Client: A phenylalanine on a helix stands out at this site on the DUF4387 domain-containing protein from Aminobacterium. I have a nanobody against it.

The target is: MKTKNICDLARTVRSKNAGSFMITLEIIFSDRSIYEKVKQSGVVTQEAIARAYDVPTEKVLDFMFFDPGMGIKANIRRSIASGGPSETDVYGCQQYAPLFSLEVPWDE

The starting nanobody is: QVQLQESGGGLVQAGGSLRLSCAVSGILSSIRAMYWYRQAPGKQRELVAIIARSGRTVYADSAKGRFTISRDNTKNTVYLQMDNLKPEDTAVYYCNAFKQLEDYWGQGTQVTVSS

Backbone model:
Amino acid sequence: MKTKNICDLARTVRSKNAGSFMITLEIIFSDRSIYEKVKQSGVVTQEAIARAYDVPTEKVLDFMFFDPGMGIKANIRRSIASGGPSETDVYGCQQYAPLFSLEVPWDE
Amino acid sequence: QVQLQESGGGLVQAGGSLRLSCAVSGILSSIRAMYWYRQAPGKQRELVAIIARSGRTVYADSAKGRFTISRDNTKNTVYLQMDNLKPEDTAVYYCNAFKQLEDYWGQGTQVTVSS
């Protein structure tokens, strides 16, 4: 089965800290037909995001498809406070890389 | 708990190359994302490169075309190949692991590029 990575299909894949114990995730598309195909594929789910981040499914909160904006959103609750020694990533802007595990069936 | 040990830093002339290594305790293939950051004196720590478990990479603009991040899961090691080095690349380079929503950092390795 041929697949495409979510990062090749989306316009934007990003993350942000929301306080010390939460990461917000967004996957935003620019093409309606691509967004709908990804949504209808059933690949991106609360459970899939939990597997990508190696956390229990209940840590993934507020999972939704935001159809007007062609976006997929979720929050993930941390058990351990966010942080590293770097101020440049205080908001968790670099923690989207686990979403790169999402592969969508794609026939072209 | 993940422990990280960087190596491969040193003094090099402009235009030269270095390969940094980050030895990872435990199983690298279980870690969702690995990162290289750097921090020059008096500056904030900045992203250099990302490699996801899938093998996909992202580079900061300053690193594109000159630096290559890679991983070898059998050796539990992440690499940063740095080519065509410039004096502005002088910094302490840090390896970072992101596992189960927690960041783990190495102690850093100094890279100094002389003119």

Consultant: That is target F100, which binder A52, R56 and V58 of CDR2 lean against. Numbering is sequential along each chain, not an antibody scheme. All structures and outcomes here are model predictions, and experiments might disagree.

Client: What does the first step, binder R32Y with R56T, do?

Consultant: It is a predicted loss. R32 in CDR1 bonds to the backbone of target R51 and A52 and pairs with target D54, while R56 pairs with target D8. Both salt bridges are given up, but the variant has no reliable pose to show which substitution matters.

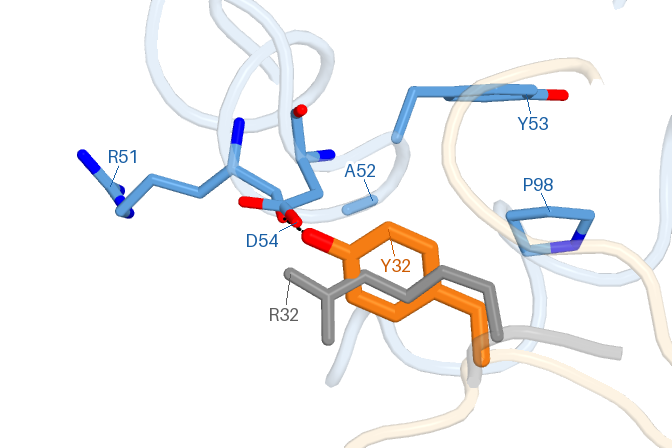
R32Y near target R51, A52 and D54, with the old side chain gray, the new one orange and target residues blue. The close-ups each come from a single predicted structure, whose polar contacts are dashed; the text goes by what most predictions agree on, which may be fewer bonds.

Client: And F98W, in CDR3?

Consultant: It scores below the start. Binder F98 nestles against target Y53, Q95 and P98. Tryptophan may be too bulky there, though its placement is uncertain.

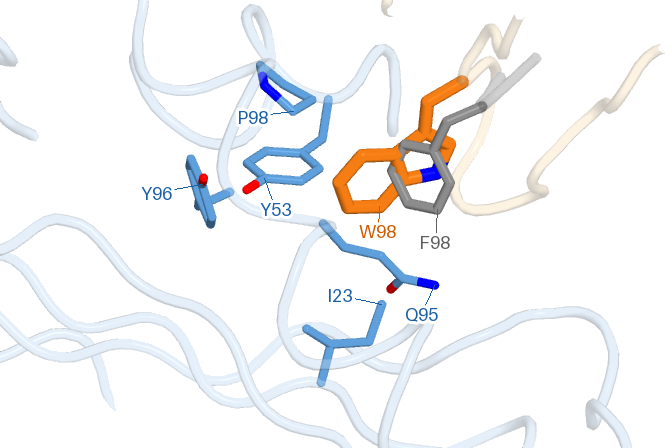
F98W with target Y53, Q95 and P98.

Client: What about S54L with F98I?

Consultant: The pair is predicted to destabilize the complex. Binder S54 only grazes target F100, while isoleucine removes a well-packed ring. The new contacts are unresolved, so either could be responsible.

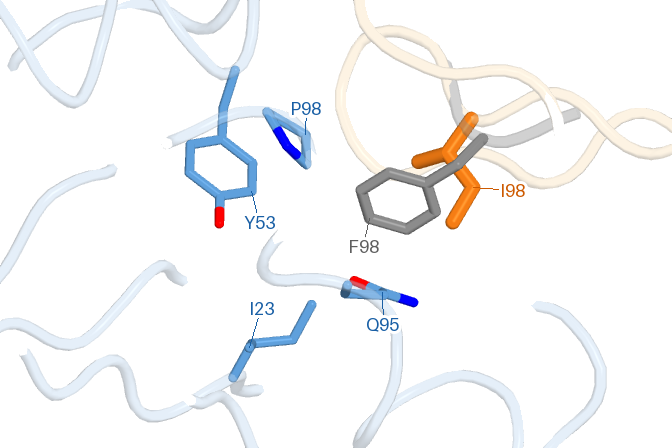
F98I with target Y53, Q95 and P98.

Client: A33I and Q100N?

Consultant: Together they are predicted to be damaging. Binder A33 skims target A97 and P98, and binder Q100 rests on target D54. Crowding or shortened reach could explain it, but no dependable structure emerges.

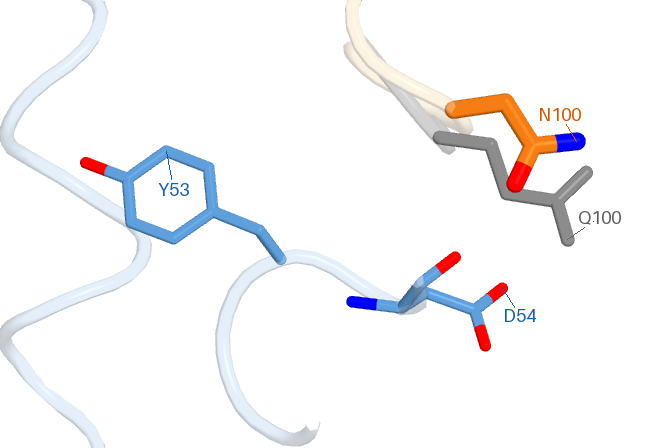
Q100N with target Y53 and D54.

Client: How do A52D and L101F fare?

Consultant: They are predicted to diminish binding. Binder L101 sits among target Y53, V55, I76 and R78, and its backbone bonds to R78. A ring might not fit there, and aspartate may suit target F100 poorly; the pose is too uncertain to tell.

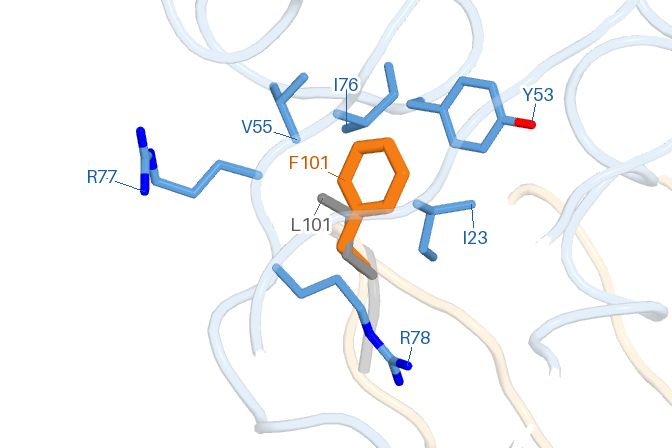
L101F with target Y53, V55, I76 and R78.

Client: S54A alone?

Consultant: It is predicted to be tolerated, with no real change, and is not kept. Serine hardly reaches target F100, and alanine makes no lasting contact.

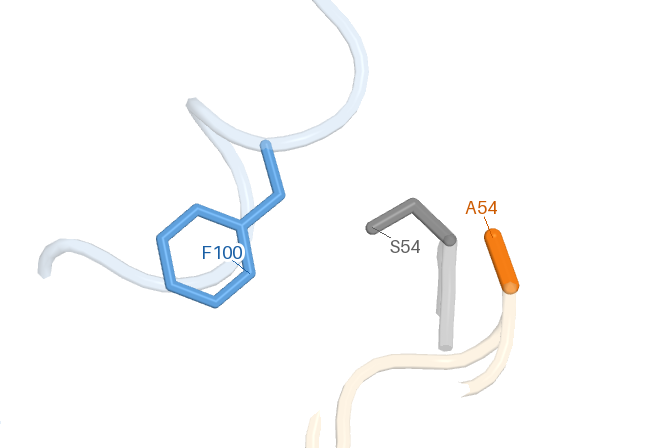
S54A beside target F100.

Client: What happens with D103G?

Consultant: A predicted loss. Binder D103 in CDR3 hydrogen-bonds to target Q95. Glycine has no side chain for that and may loosen the loop, although the variant cannot be placed confidently.

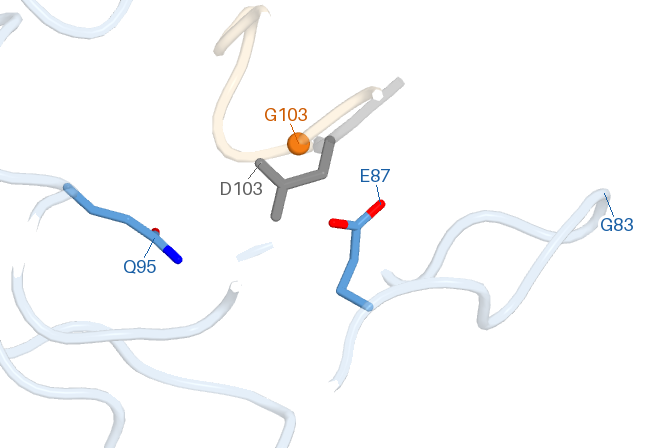
D103G with target E87 and Q95.

Client: R32I with A52F?

Consultant: This scores below the start, which remains the best design so far. Isoleucine cannot make the arginine's polar bonds, and phenylalanine adds bulk beside target F100. Without a trustworthy pose, the effects stay entangled.

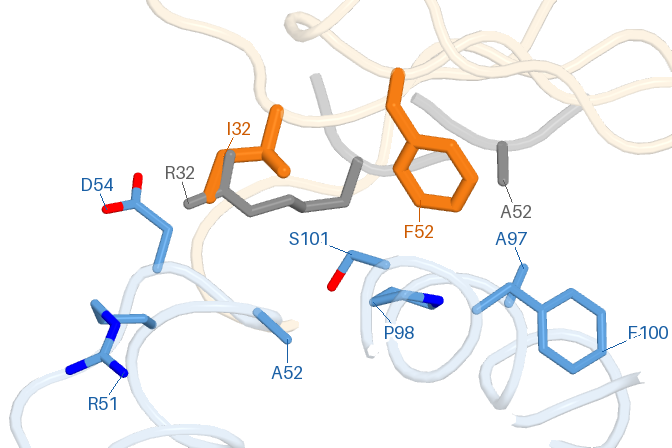
R32I and A52F with target D54, P98 and F100.

Client: And R56L by itself?

Consultant: It is predicted to diminish binding. The arginine lies against target N5 and F100 and pairs with D8. Leucine forfeits the charge, perhaps without compensating, but its contacts are unclear.

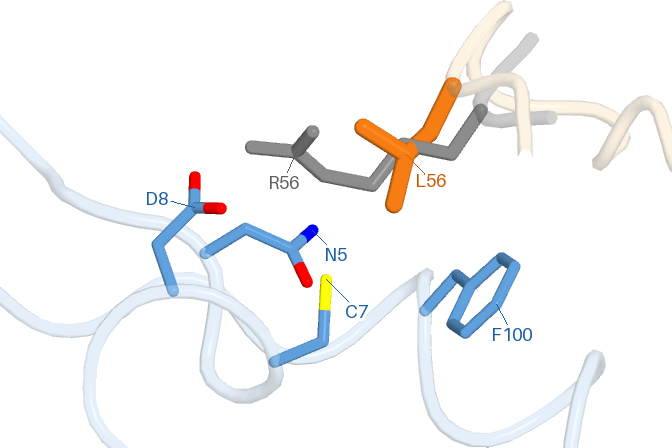
R56L with target N5, D8 and F100.

Client: What of V58I with L101F?

Consultant: That combination is predicted to be damaging. Both enlarge side chains already in contact, at target F100 and around target I76. Overpacking is plausible, though no firm pose supports it.

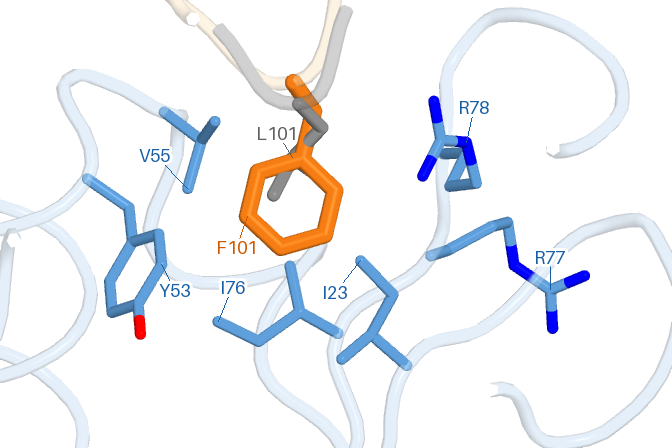
L101F with target V55, I76 and R78.

Client: V58F and L101Y?

Consultant: They are predicted to destabilize the complex. Rings replace aliphatic groups at the same two spots, and the arrangement is again uncertain. Every aromatic at binder 101 comes with a second substitution, so blame cannot be assigned.

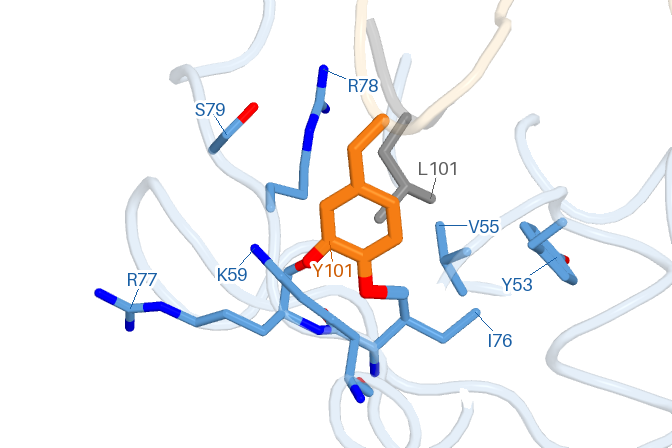
L101Y with target Y53, V55, I76 and R78.

Client: What does R32E do?

Consultant: It is a predicted gain and becomes the best design so far. Glutamate lies against target Y53, D54 and P98, giving up the arginine's backbone bonds and salt bridge. It even puts like charge near D54, so the contacts do not explain the gain.

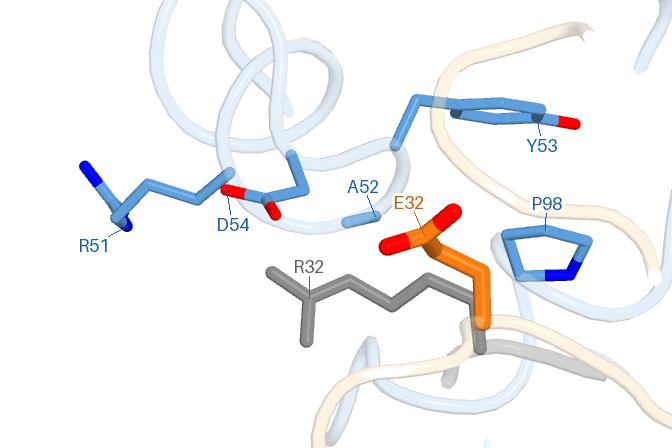
R32E with target Y53, D54 and P98.

Client: On that design, A33L with L101M?

Consultant: A large predicted loss, with no credible pose. Leucine may crowd target A97 and P98, which alanine just brushes, while methionine alters the packing around target I76. This step cannot separate them.

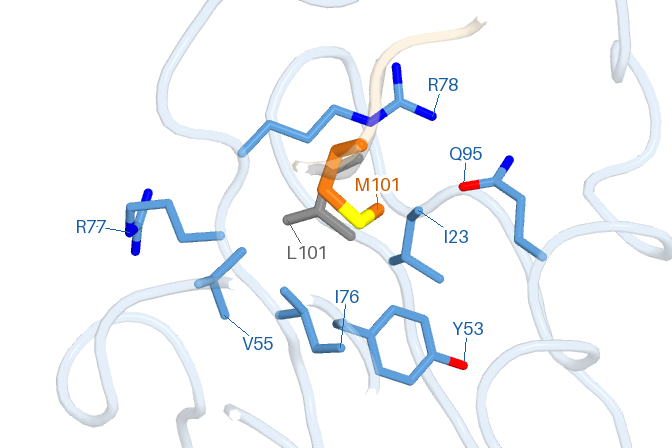
L101M with target Y53, V55, I76 and R78.

Client: And D103N?

Consultant: It is predicted to boost binding and is carried forward with R32E. The hydrogen bond moves from target Q95 to target E87. A neutral amide can donate to that carboxylate, which aspartate would repel, and this may be the benefit.

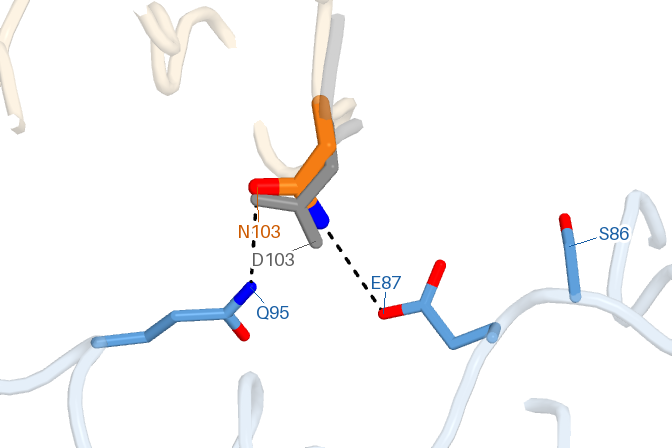
D103N with target E87 and Q95.

Client: How does S54A do in this setting?

Consultant: It scores level with the best design so far and is not adopted. Serine now bonds to the backbone of target F100, whereas alanine only brushes F100 and S101, so the bond seems dispensable.

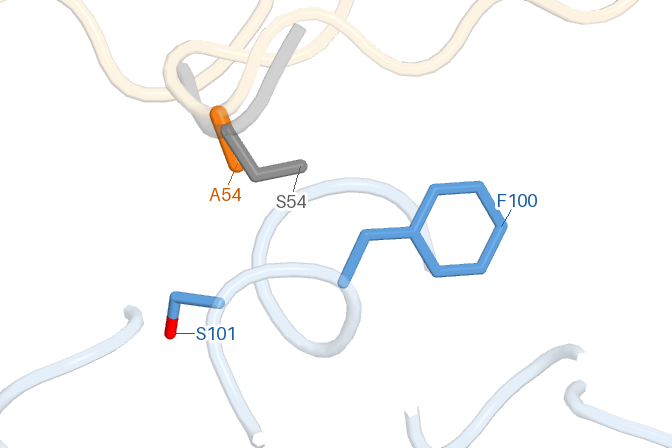
S54A with target F100 and S101.

Client: Y35F together with S54T?

Consultant: They are predicted to be severely damaging. Binder Y35 in CDR1 rests on target Q94 and bonds to its backbone; phenylalanine scarcely reaches it, although binder Y37 gains a bond to Q94. Threonine trades serine's backbone bond for contact with target S101, and CDR2 loses contact with target A97 and C7. I suspect the missing tyrosine hydroxyl, but it is not isolated.

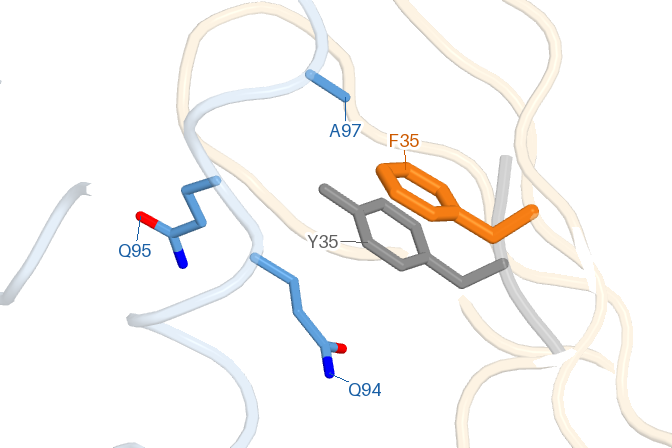
Y35F with target Q94 and A97.

Client: S54N?

Consultant: It scores below the best design so far. Asparagine keeps the bond to the target F100 backbone, but binder A52 leaves target A97 and binder N103 loses target E87. The larger side chain may shift the nanobody.

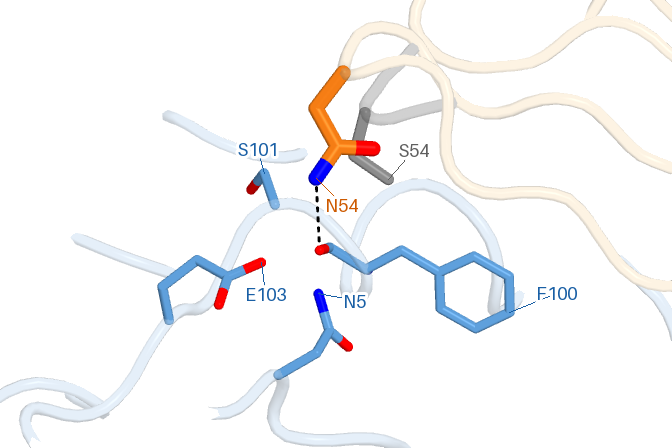
S54N with target F100 and S101.

Client: What about S54A with R56P?

Consultant: The pair is predicted to be advantageous, and both are kept. Proline stays against target C7 and F100 but gives up N5 and the D8 salt bridge, while alanine lightly touches F100 and S101. Binder E32 stops packing on target D54, and the N103 bond to target E87 disappears. Since S54A alone is neutral, proline is the likelier cause, perhaps by stiffening CDR2 as leucine could not.

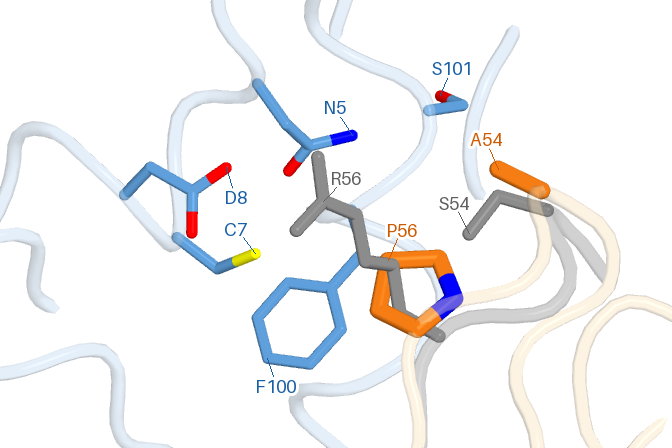
R56P and S54A with target C7, D8, F100 and S101.

Client: And L101M alone?

Consultant: It is predicted to be tolerated, without gain, so leucine stays. Methionine keeps target Y53, I76 and the backbone bond to R78, exchanging V55 for I23. That points to A33L in the earlier large loss, though the background differs.

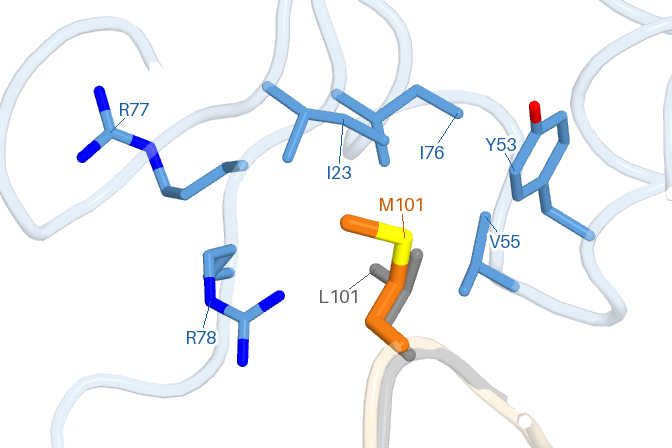
L101M with target I23, Y53, I76 and R78.

Client: Which design is best overall?

Consultant: The one with R32E, S54A, R56P and D103N. It scores far above the start, and its predicted interface is moderately confident.

Its sequence is: QVQLQESGGGLVQAGGSLRLSCAVSGILSSIEAMYWYRQAPGKQRELVAIIARAGPTVYADSAKGRFTISRDNTKNTVYLQMDNLKPEDTAVYYCNAFKQLENYWGQGTQVTVSS

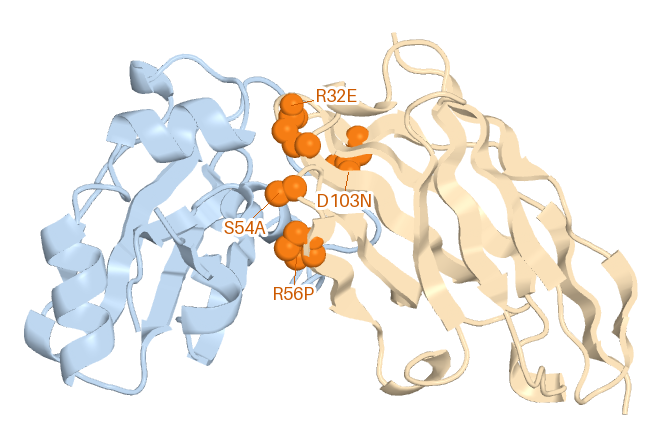
The final complex, with the target pale blue, the binder pale orange and side chains that differ from the start as orange spheres.

Client: So what does this target want?

Consultant: The predictions favor compact nonpolar side chains around target F100: binder A52, P56 and V58, with alanine or serine at 54. In CDR3, they favor F98 against target Y53, Q95 and P98, leucine or methionine at 101 beside target I76 and R78, and Q100 bonding to target D54. Binder Y35 holds the backbone of target Q94, and its hydroxyl seems worth keeping. Glutamate at binder 32 and asparagine at 103 are preferred, although the final contacts explain neither, and the starting salt bridges appear unnecessary.

They disfavor tryptophan at binder 98, glycine at 103, leucine at 56 and asparagine at 54. Extra bulk at 33, 52 or 58 and rings at 101 also look risky, though that evidence comes only from paired substitutions.